Designing a small binder for an NlpC/P60 domain

A tryptophan, with its broad two-ring side chain, sits in a loop of our target, an NlpC/P60 domain-containing protein from the Terrabacteria group. Tyrosines, a histidine and a cysteine share the site. We start with a 73-residue minibinder that cannot be placed on the target with confidence. All structures and outcomes here are computed, and none comes from an experiment.

Target sequence: MEVQAAPTYDAAADAEPVVSESVAYEGGSDTVSRAYACLGAPYVWGGVGPNGYDCSGLVSYCLTGQHTRLGTTYTFMGWPQVSDPQPGDVCVNWSHTGIYIGGGQMIHAADYGTGVIIGPVQSGMIIVRY

Starting binder: SFGVSFDSVDEIAEFILENDLSVEEAAELIFENRKNFTRPQIEEIFLKAAGGDEERALEIGKEFNKLMMAAAQ

Backbone model:
């Protein structure tokens, strides 16, 4: 896959970013570690961290290690769905997303006032791989 | 509080626009009605209430975030 560069995502736009990133080891274990480190952060509209996240901003940070927007739920819905989900994969539907951590659980920026928590993968979500 | 209850994205957004509510007033109204909406609906209200002006929508959302964080104490 040669086209991996992603432009900086505009949080107010429906971007269709191309994943860029740099770090070849941003596999499942780094993604999960970053997700756990975000537990308790507040939900913030437009947030990509470090001081707060929205649902896709959290996923963007966890996948890339950078506080930039890789995509939205619409972006992630287009990624390859996996048949054997692994920790670090992305749970997503058209309106919400989180980082799969195994056992039917995800870390996600759940809602205003709640913030980043561990919760179950929600009904209707698919699991996709970055 | 305004004493008017909304449970439609378009109705609350139209009310904000038609009454020329300030950023703070818009955020307060959305906050008062937040339990009638899902998170994606609240975010849609920010954009529609701003008349499609993304910068104003961000300002409404920033004020809303302040209210939510204060209530989460």
């Amino acid at each position: 896959m040669e086209v991996q560069a992603a432009p900086t995502y505009d949080a107010a736009a429906d971007a269709e970013p191309v994943v860029s990133e740099s770090v070849a080891y941003e596999g499942g274990s780094d993604t999960v570690s970053r997700a756990y480190a975000c537990l308790g952060a507040p939900y913030v509209w437009g947030g990509v961290g470090p001081n707060g996240y929205d649902c896709s901003g959290l996923v963007s940070y966890c996948l890339t290690g950078q506080h930039t927007r890789l995509g939205t739920t619409y972006t992630f819905m287009g990624w390859p769905q996996v048949s054997d989900p692994q920790p670090g994969d992305v749970c997503v539907n058209w309106s919400h997303t989180g980082i799969y951590i195994g056992g039917g659980q995800m870390i996600h920026a759940a809602d205003y006032g709640t913030g980043v928590i561990i919760g179950p993968v929600q009904s209707g979500m698919i699991i996709v791989r970055y | 509080s305004f004493g008017v209850s909304f449970d439609s994205v378009d109705e609350i957004a139209e009310f904000i626009l038609e009454n020329d509510l300030s950023v703070e007033e818009a955020a307060e109204l959305i906050f008062e009605n937040r339990k009638n909406f899902t998170r994606p609906q609240i975010e849609e209200i920010f954009l529609k209430a701003a008349g499609g002006d993304e910068e104003r929508a961000l300002e409404i959302g920033k004020e809303f975030n302040k209210l939510m964080m204060a209530a989460a104490q």

Each mutant is built on the best design so far, called the baseline, and compared with it. Replacements are always in the binder.

What does P40I/N65S do? The binder's P40 lies in helix 3 and N65 in helix 4, and neither has dependable contacts in the starting model.

Result: a predicted gain, and this becomes the baseline. I40 rests against the target's S95, while S65 touches V44 and hydrogen-bonds to the backbone of W45, our tryptophan. Removing proline may steady the helix, and serine may fit close to the loop, but their effects cannot be separated.

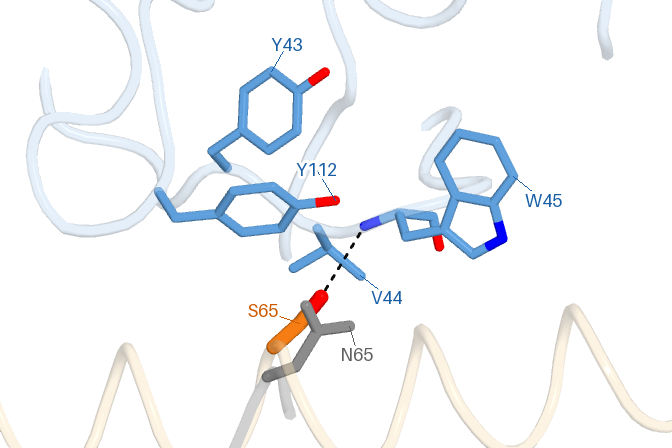
N65S beside the target's Y43, V44, W45 and Y112, with the old side chain gray, the new one orange and target residues blue. Each close-up shows one of several predicted models, with close polar atoms joined by dashes; a bond that most other predictions lack is treated as absent in the text.

What happens with R39M? R39, in helix 3, hydrogen-bonds to the target's Y43, H96 and S95 backbone, and lies against Y43, D111 and Y112.

Result: the modelled interaction gets much weaker, with no reliable pose. Methionine is long, but it lacks arginine's hydrogen-bond donors and the positive charge that probably suits the acidic D111.

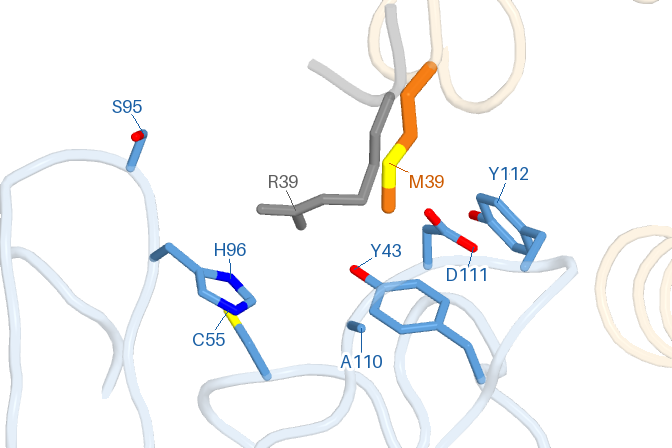
R39M with the target's Y43, H96, D111 and Y112.

How does E43M/F46M fare? In helix 3, E43 hydrogen-bonds to the target's Y43 and Y112 and presses against W45 and Y112. F46 also touches W45.

Result: a large predicted loss, leaving the binder's placement uncertain. A carboxylate and an aromatic ring disappear together, and either could be responsible.

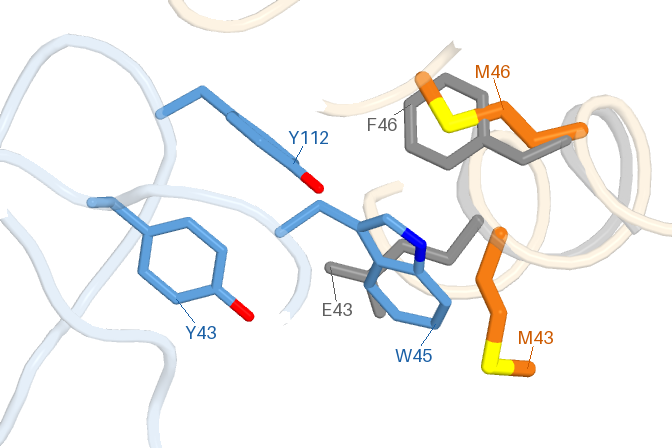
E43M/F46M, overlaid on the baseline pose, with the target's Y43, W45 and Y112.

What about F46R? It exchanges the ring resting on the target's W45 for a flexible, charged side chain.

Result: this is predicted to impair binding severely, and no convincing complex emerges. Arginine can stack on tryptophan, but this spot seems to prefer an uncharged ring.

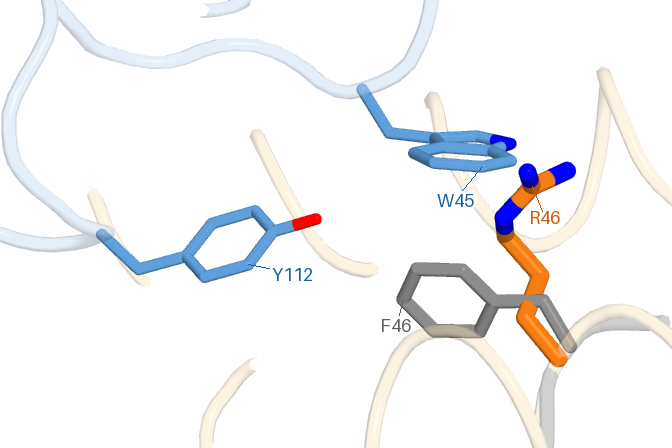
F46R, overlaid on the baseline pose, with the target's W45 and Y112.

Where does R39Y/M69F lead? Aromatic rings replace both R39, with its hydrogen bonds to the target's Y43, S95 and H96, and helix 4's M69, which touches P42 and V44.

Result: the modelled interaction weakens sharply and the pose becomes unreliable. Losing arginine could be enough to explain this, so we learn little about F69.

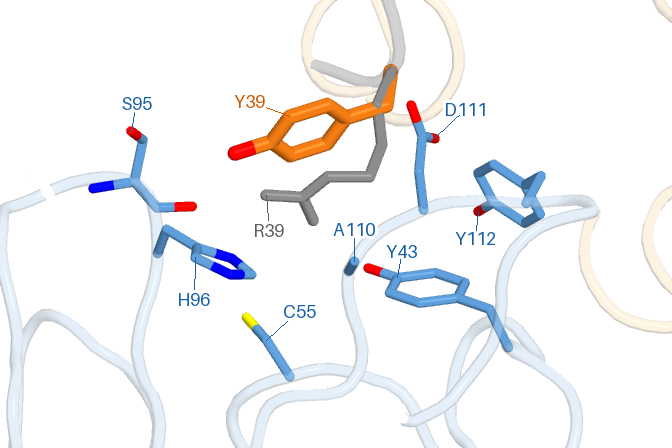
R39Y, overlaid on the baseline pose, with the target's Y43, H96, D111 and Y112.

What does F46Y change? It adds a hydroxyl to the ring that lies against the target's W45.

Result: the modelled interaction gets stronger, and Y46 joins the baseline. The ring still meets W45, and the residue now also touches and hydrogen-bonds to the target's Y112. Tyrosine probably helps by keeping the aromatic surface while reaching a polar partner.

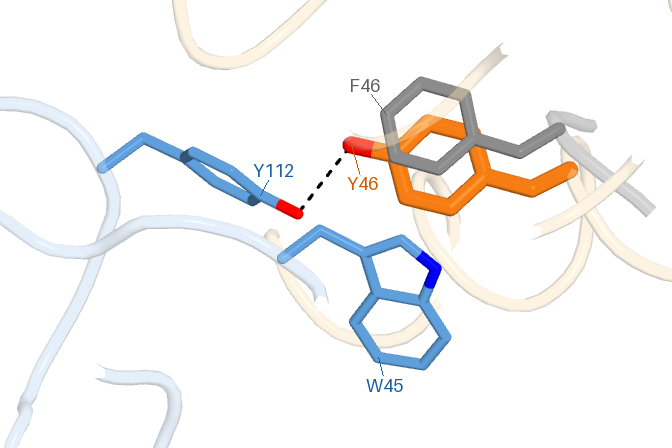
F46Y with the target's W45 and Y112.

How does the same swap play out as F64Y? F64, in helix 4, leans on the target's Y112.

Result: a predicted loss. Y64 still meets Y112 but makes no hydrogen bond to the target, and the binder's L58 picks up contact with W45. These contacts do not explain the decline.

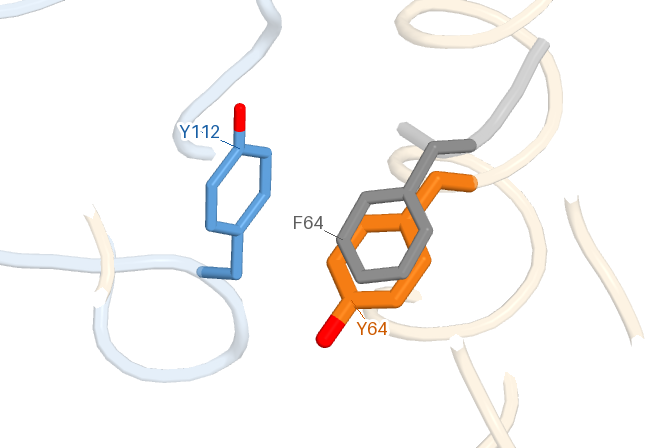
F64Y with the target's Y112.

What follows from E43Q? An amide of similar size replaces the carboxylate bonded to the target's Y43 and Y112.

Result: predicted binding falls steeply, with no trustworthy pose. Glutamine is neutral and turns one accepting oxygen into a donor group, which likely suits the tyrosine hydroxyls less well.

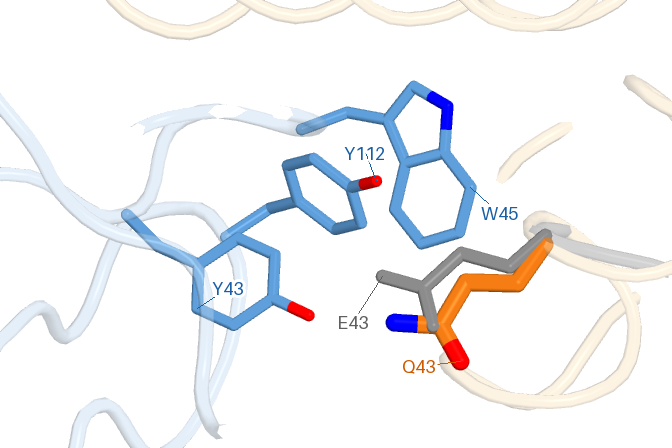
E43Q, overlaid on the baseline pose, with the target's Y43, W45 and Y112.

And R39F? In this baseline, R39 still lies against the target's Y43, D111 and Y112 and bonds to Y43 and H96, though its backbone partner is A110.

Result: a large predicted loss, and the binder has no settled position. Phenylalanine offers a flat surface, as arginine's tip does, but presumably cannot make up for the missing charge and hydrogen bonds.

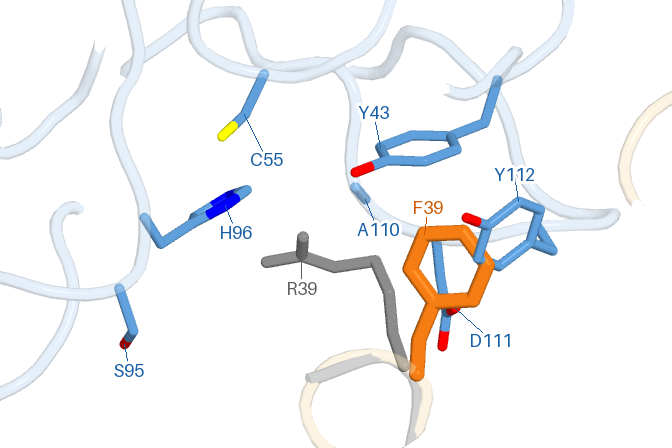
R39F, overlaid on the baseline pose, with the target's Y43, H96, A110, D111 and Y112.

What comes of K62Q? K62, in helix 4, only grazes the target's W45.

Result: this is predicted to improve binding greatly, and Q62 is carried forward. Glutamine hydrogen-bonds to the W45 backbone. Its shorter, neutral side chain apparently suits the loop's exposed peptide groups better than lysine does.

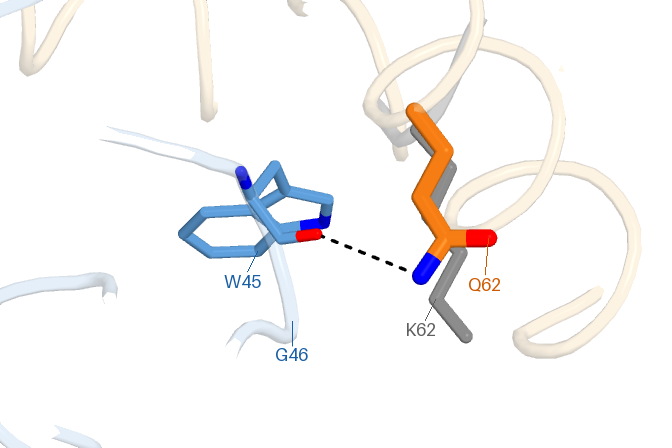
K62Q with the target's W45 and G46.

How about I40Q/Y46V? I40 touches the target's S95, while Y46 contacts W45 and Y112 and hydrogen-bonds to the latter.

Result: the modelled interaction is far weaker. Q40 still meets S95 and V46 still meets W45, but position 46 no longer reaches Y112. That is a plausible cause, although Q40 may contribute.

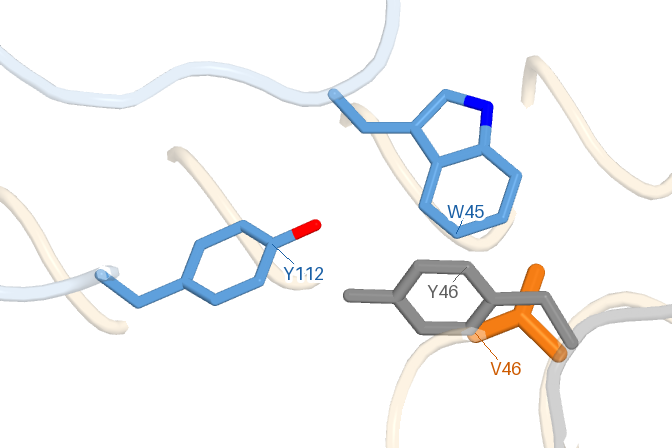
Y46V with the target's W45 and Y112.

What is the effect of E43D? It keeps the charge but removes one carbon from the side chain that links the target's Y43 and Y112 and touches W45.

Result: a large predicted loss. D43 retains the W45 contact and the Y112 hydrogen bond, but loses the Y43 bond and the packing against Y112. Length appears to matter as well as charge.

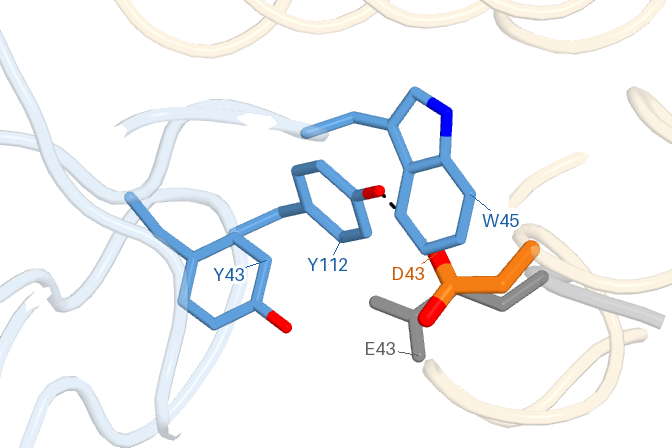
E43D with the target's Y43, W45 and Y112.

What does F64Y do now that Q62 is present? F64 still rests on the target's Y112.

Result: predicted binding is essentially unchanged, and the baseline keeps F64. Y64 makes the same contact. In neither background does the hydroxyl find a partner on the target or bring a benefit.

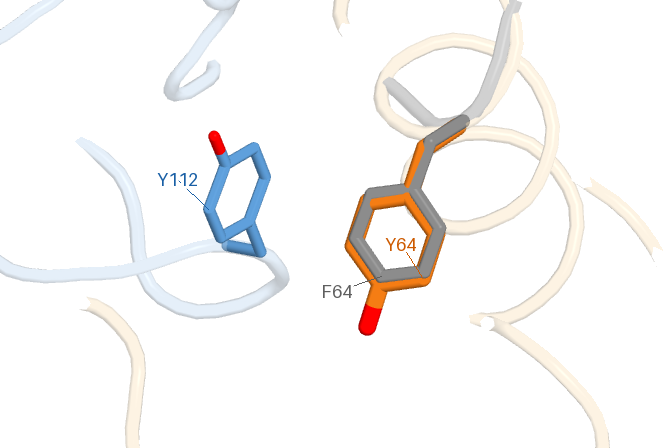
F64Y with the target's Y112.

How does R39K/F64H behave? R39 bonds to the target's Y43, H96 and, once again, the S95 backbone, while F64 contacts Y112.

Result: the modelled interaction gets much weaker, with no dependable pose. Lysine keeps the charge but lacks arginine's flat array of donors. That may matter, though the smaller, more polar H64 could share the blame.

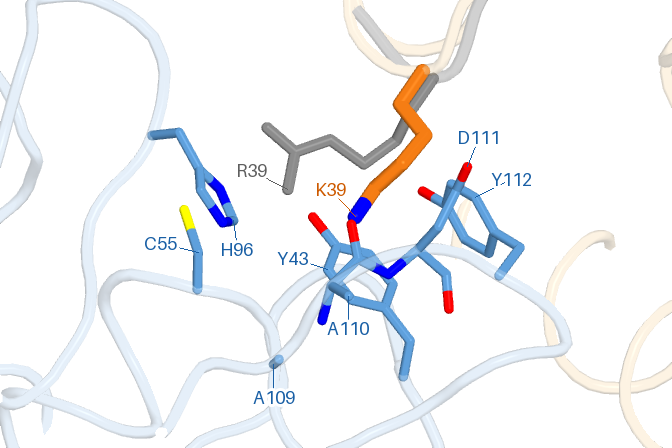
R39K, overlaid on the baseline pose, with the target's Y43, H96, D111 and Y112.

What happens with R39Q/L58F? Alongside R39 and its bonds to the target's Y43, S95 and H96, this changes helix 4's L58, which now touches W45.

Result: a steep predicted loss, and the complex is no longer well defined. Glutamine is shorter than arginine and uncharged, so it probably cannot serve the same partners. The effect of F58 alone is unknown.

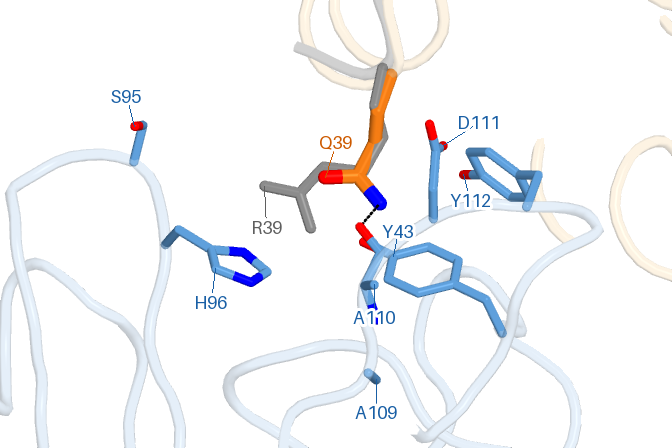
R39Q with the target's Y43, S95, H96, D111 and Y112.

What does M68A/M69I bring? Near the end of helix 4, M68 touches the target's Y112, and M69 at this stage touches just P42.

Result: a predicted gain, so both replacements enter the baseline. A68 and I69 keep those partners, and the binder's A72 now meets the target's G113. More compact side chains may let the helix settle closer, but neither replacement can be credited separately.

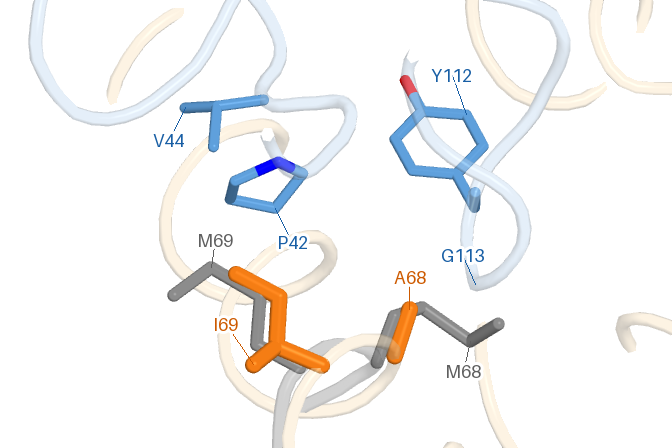
M68A/M69I with the target's P42, V44, Y112 and G113.

How does E43R/Q62R turn out? Arginines replace E43, bonded to the target's Y43 and Y112, and Q62, bonded to the W45 backbone.

Result: the pair is predicted to impair binding badly, and the docking becomes uncertain. Reversing the charge at 43 likely disrupts the tyrosine bonds, while position 62 returns to a long, positive side chain. Either might hurt.

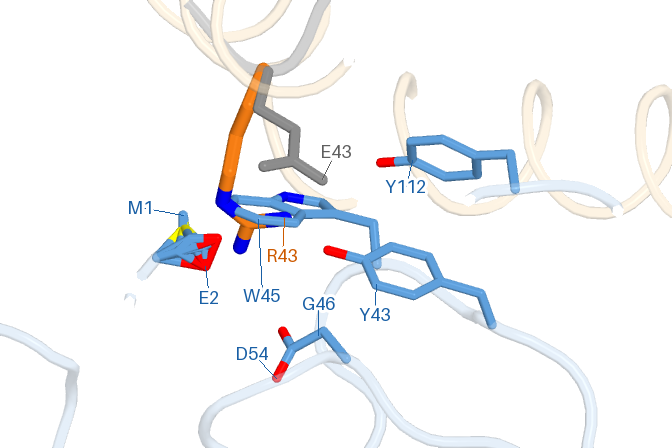
E43R, overlaid on the baseline pose, with the target's Y43, W45, D54 and Y112.

What about S65L? S65 sits against the target's V44 and hydrogen-bonds to the W45 backbone.

Result: the modelled interaction weakens greatly, with no credible pose. Leucine has no hydroxyl for that bond and is probably too bulky so close to the loop.

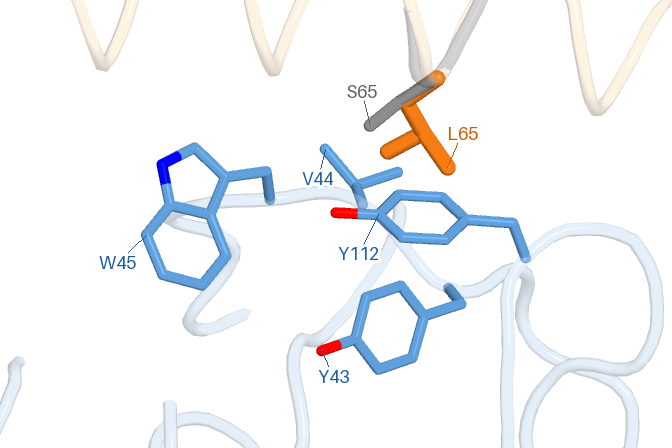
S65L, overlaid on the baseline pose, with the target's Y43, V44, W45 and Y112.

What does R39M/G61I do? R39 holds its bonds to the target's Y43, S95 and H96, while G61, in helix 4, just brushes W45.

Result: a large predicted loss, without a reliable placement. Isoleucine might crowd W45, but R39M had a similar outcome alone, so G61I cannot be judged.

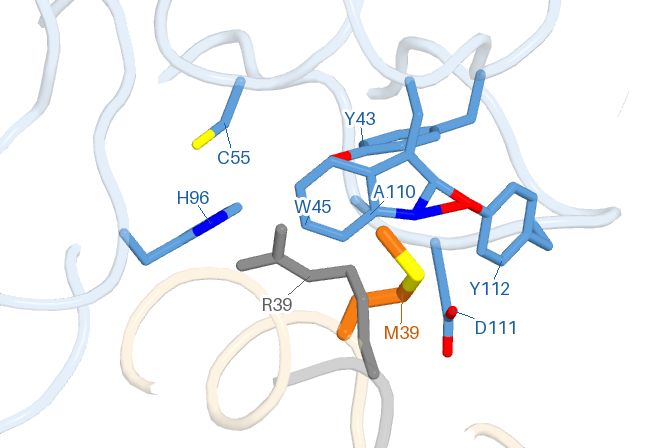
R39M with the target's Y43, W45, H96, D111 and Y112.

The best design overall carries P40I/F46Y/K62Q/N65S/M68A/M69I. It is predicted to bind far better than the start, and its modelled interface is confident.

Final binder: SFGVSFDSVDEIAEFILENDLSVEEAAELIFENRKNFTRIQIEEIYLKAAGGDEERALEIGQEFSKLAIAAAQ

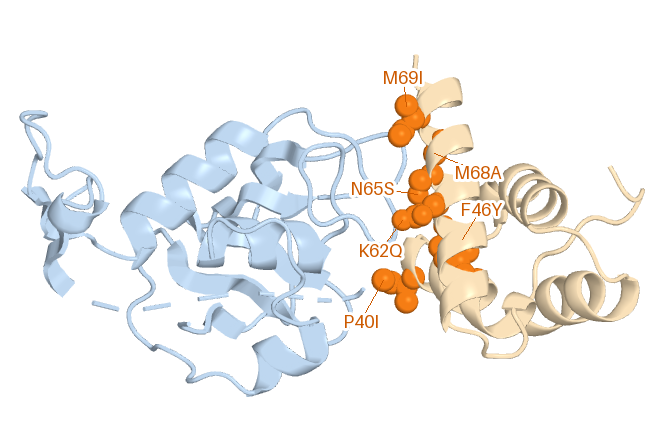
The final complex, with the target pale blue, the binder pale orange and side chains that differ from the start as orange spheres.

What does this target want? The predictions favor a binder that engages the loops bearing the target's Y43, W45 and Y112 with well-fitted polar groups. On helix 3, that means arginine at 39 to reach Y43, S95, H96 and D111, glutamate at 43 to bridge Y43 and Y112, and tyrosine at 46 to pack against W45 while bonding to Y112. On helix 4, they favor glutamine at 62 and a small serine at 65, both bonding to the W45 backbone.

Nonpolar binder residues complete the modelled interface, with less evidence for each individually: I40 on the target's S95, L58 on W45, F64 and A68 on Y112, I69 on P42 and A72 on G113. The predictions argue against replacing R39, shortening or neutralizing E43, giving up the ring at 46, or putting a bulky hydrophobic side chain at 65, and they show no reason to add a hydroxyl at 64.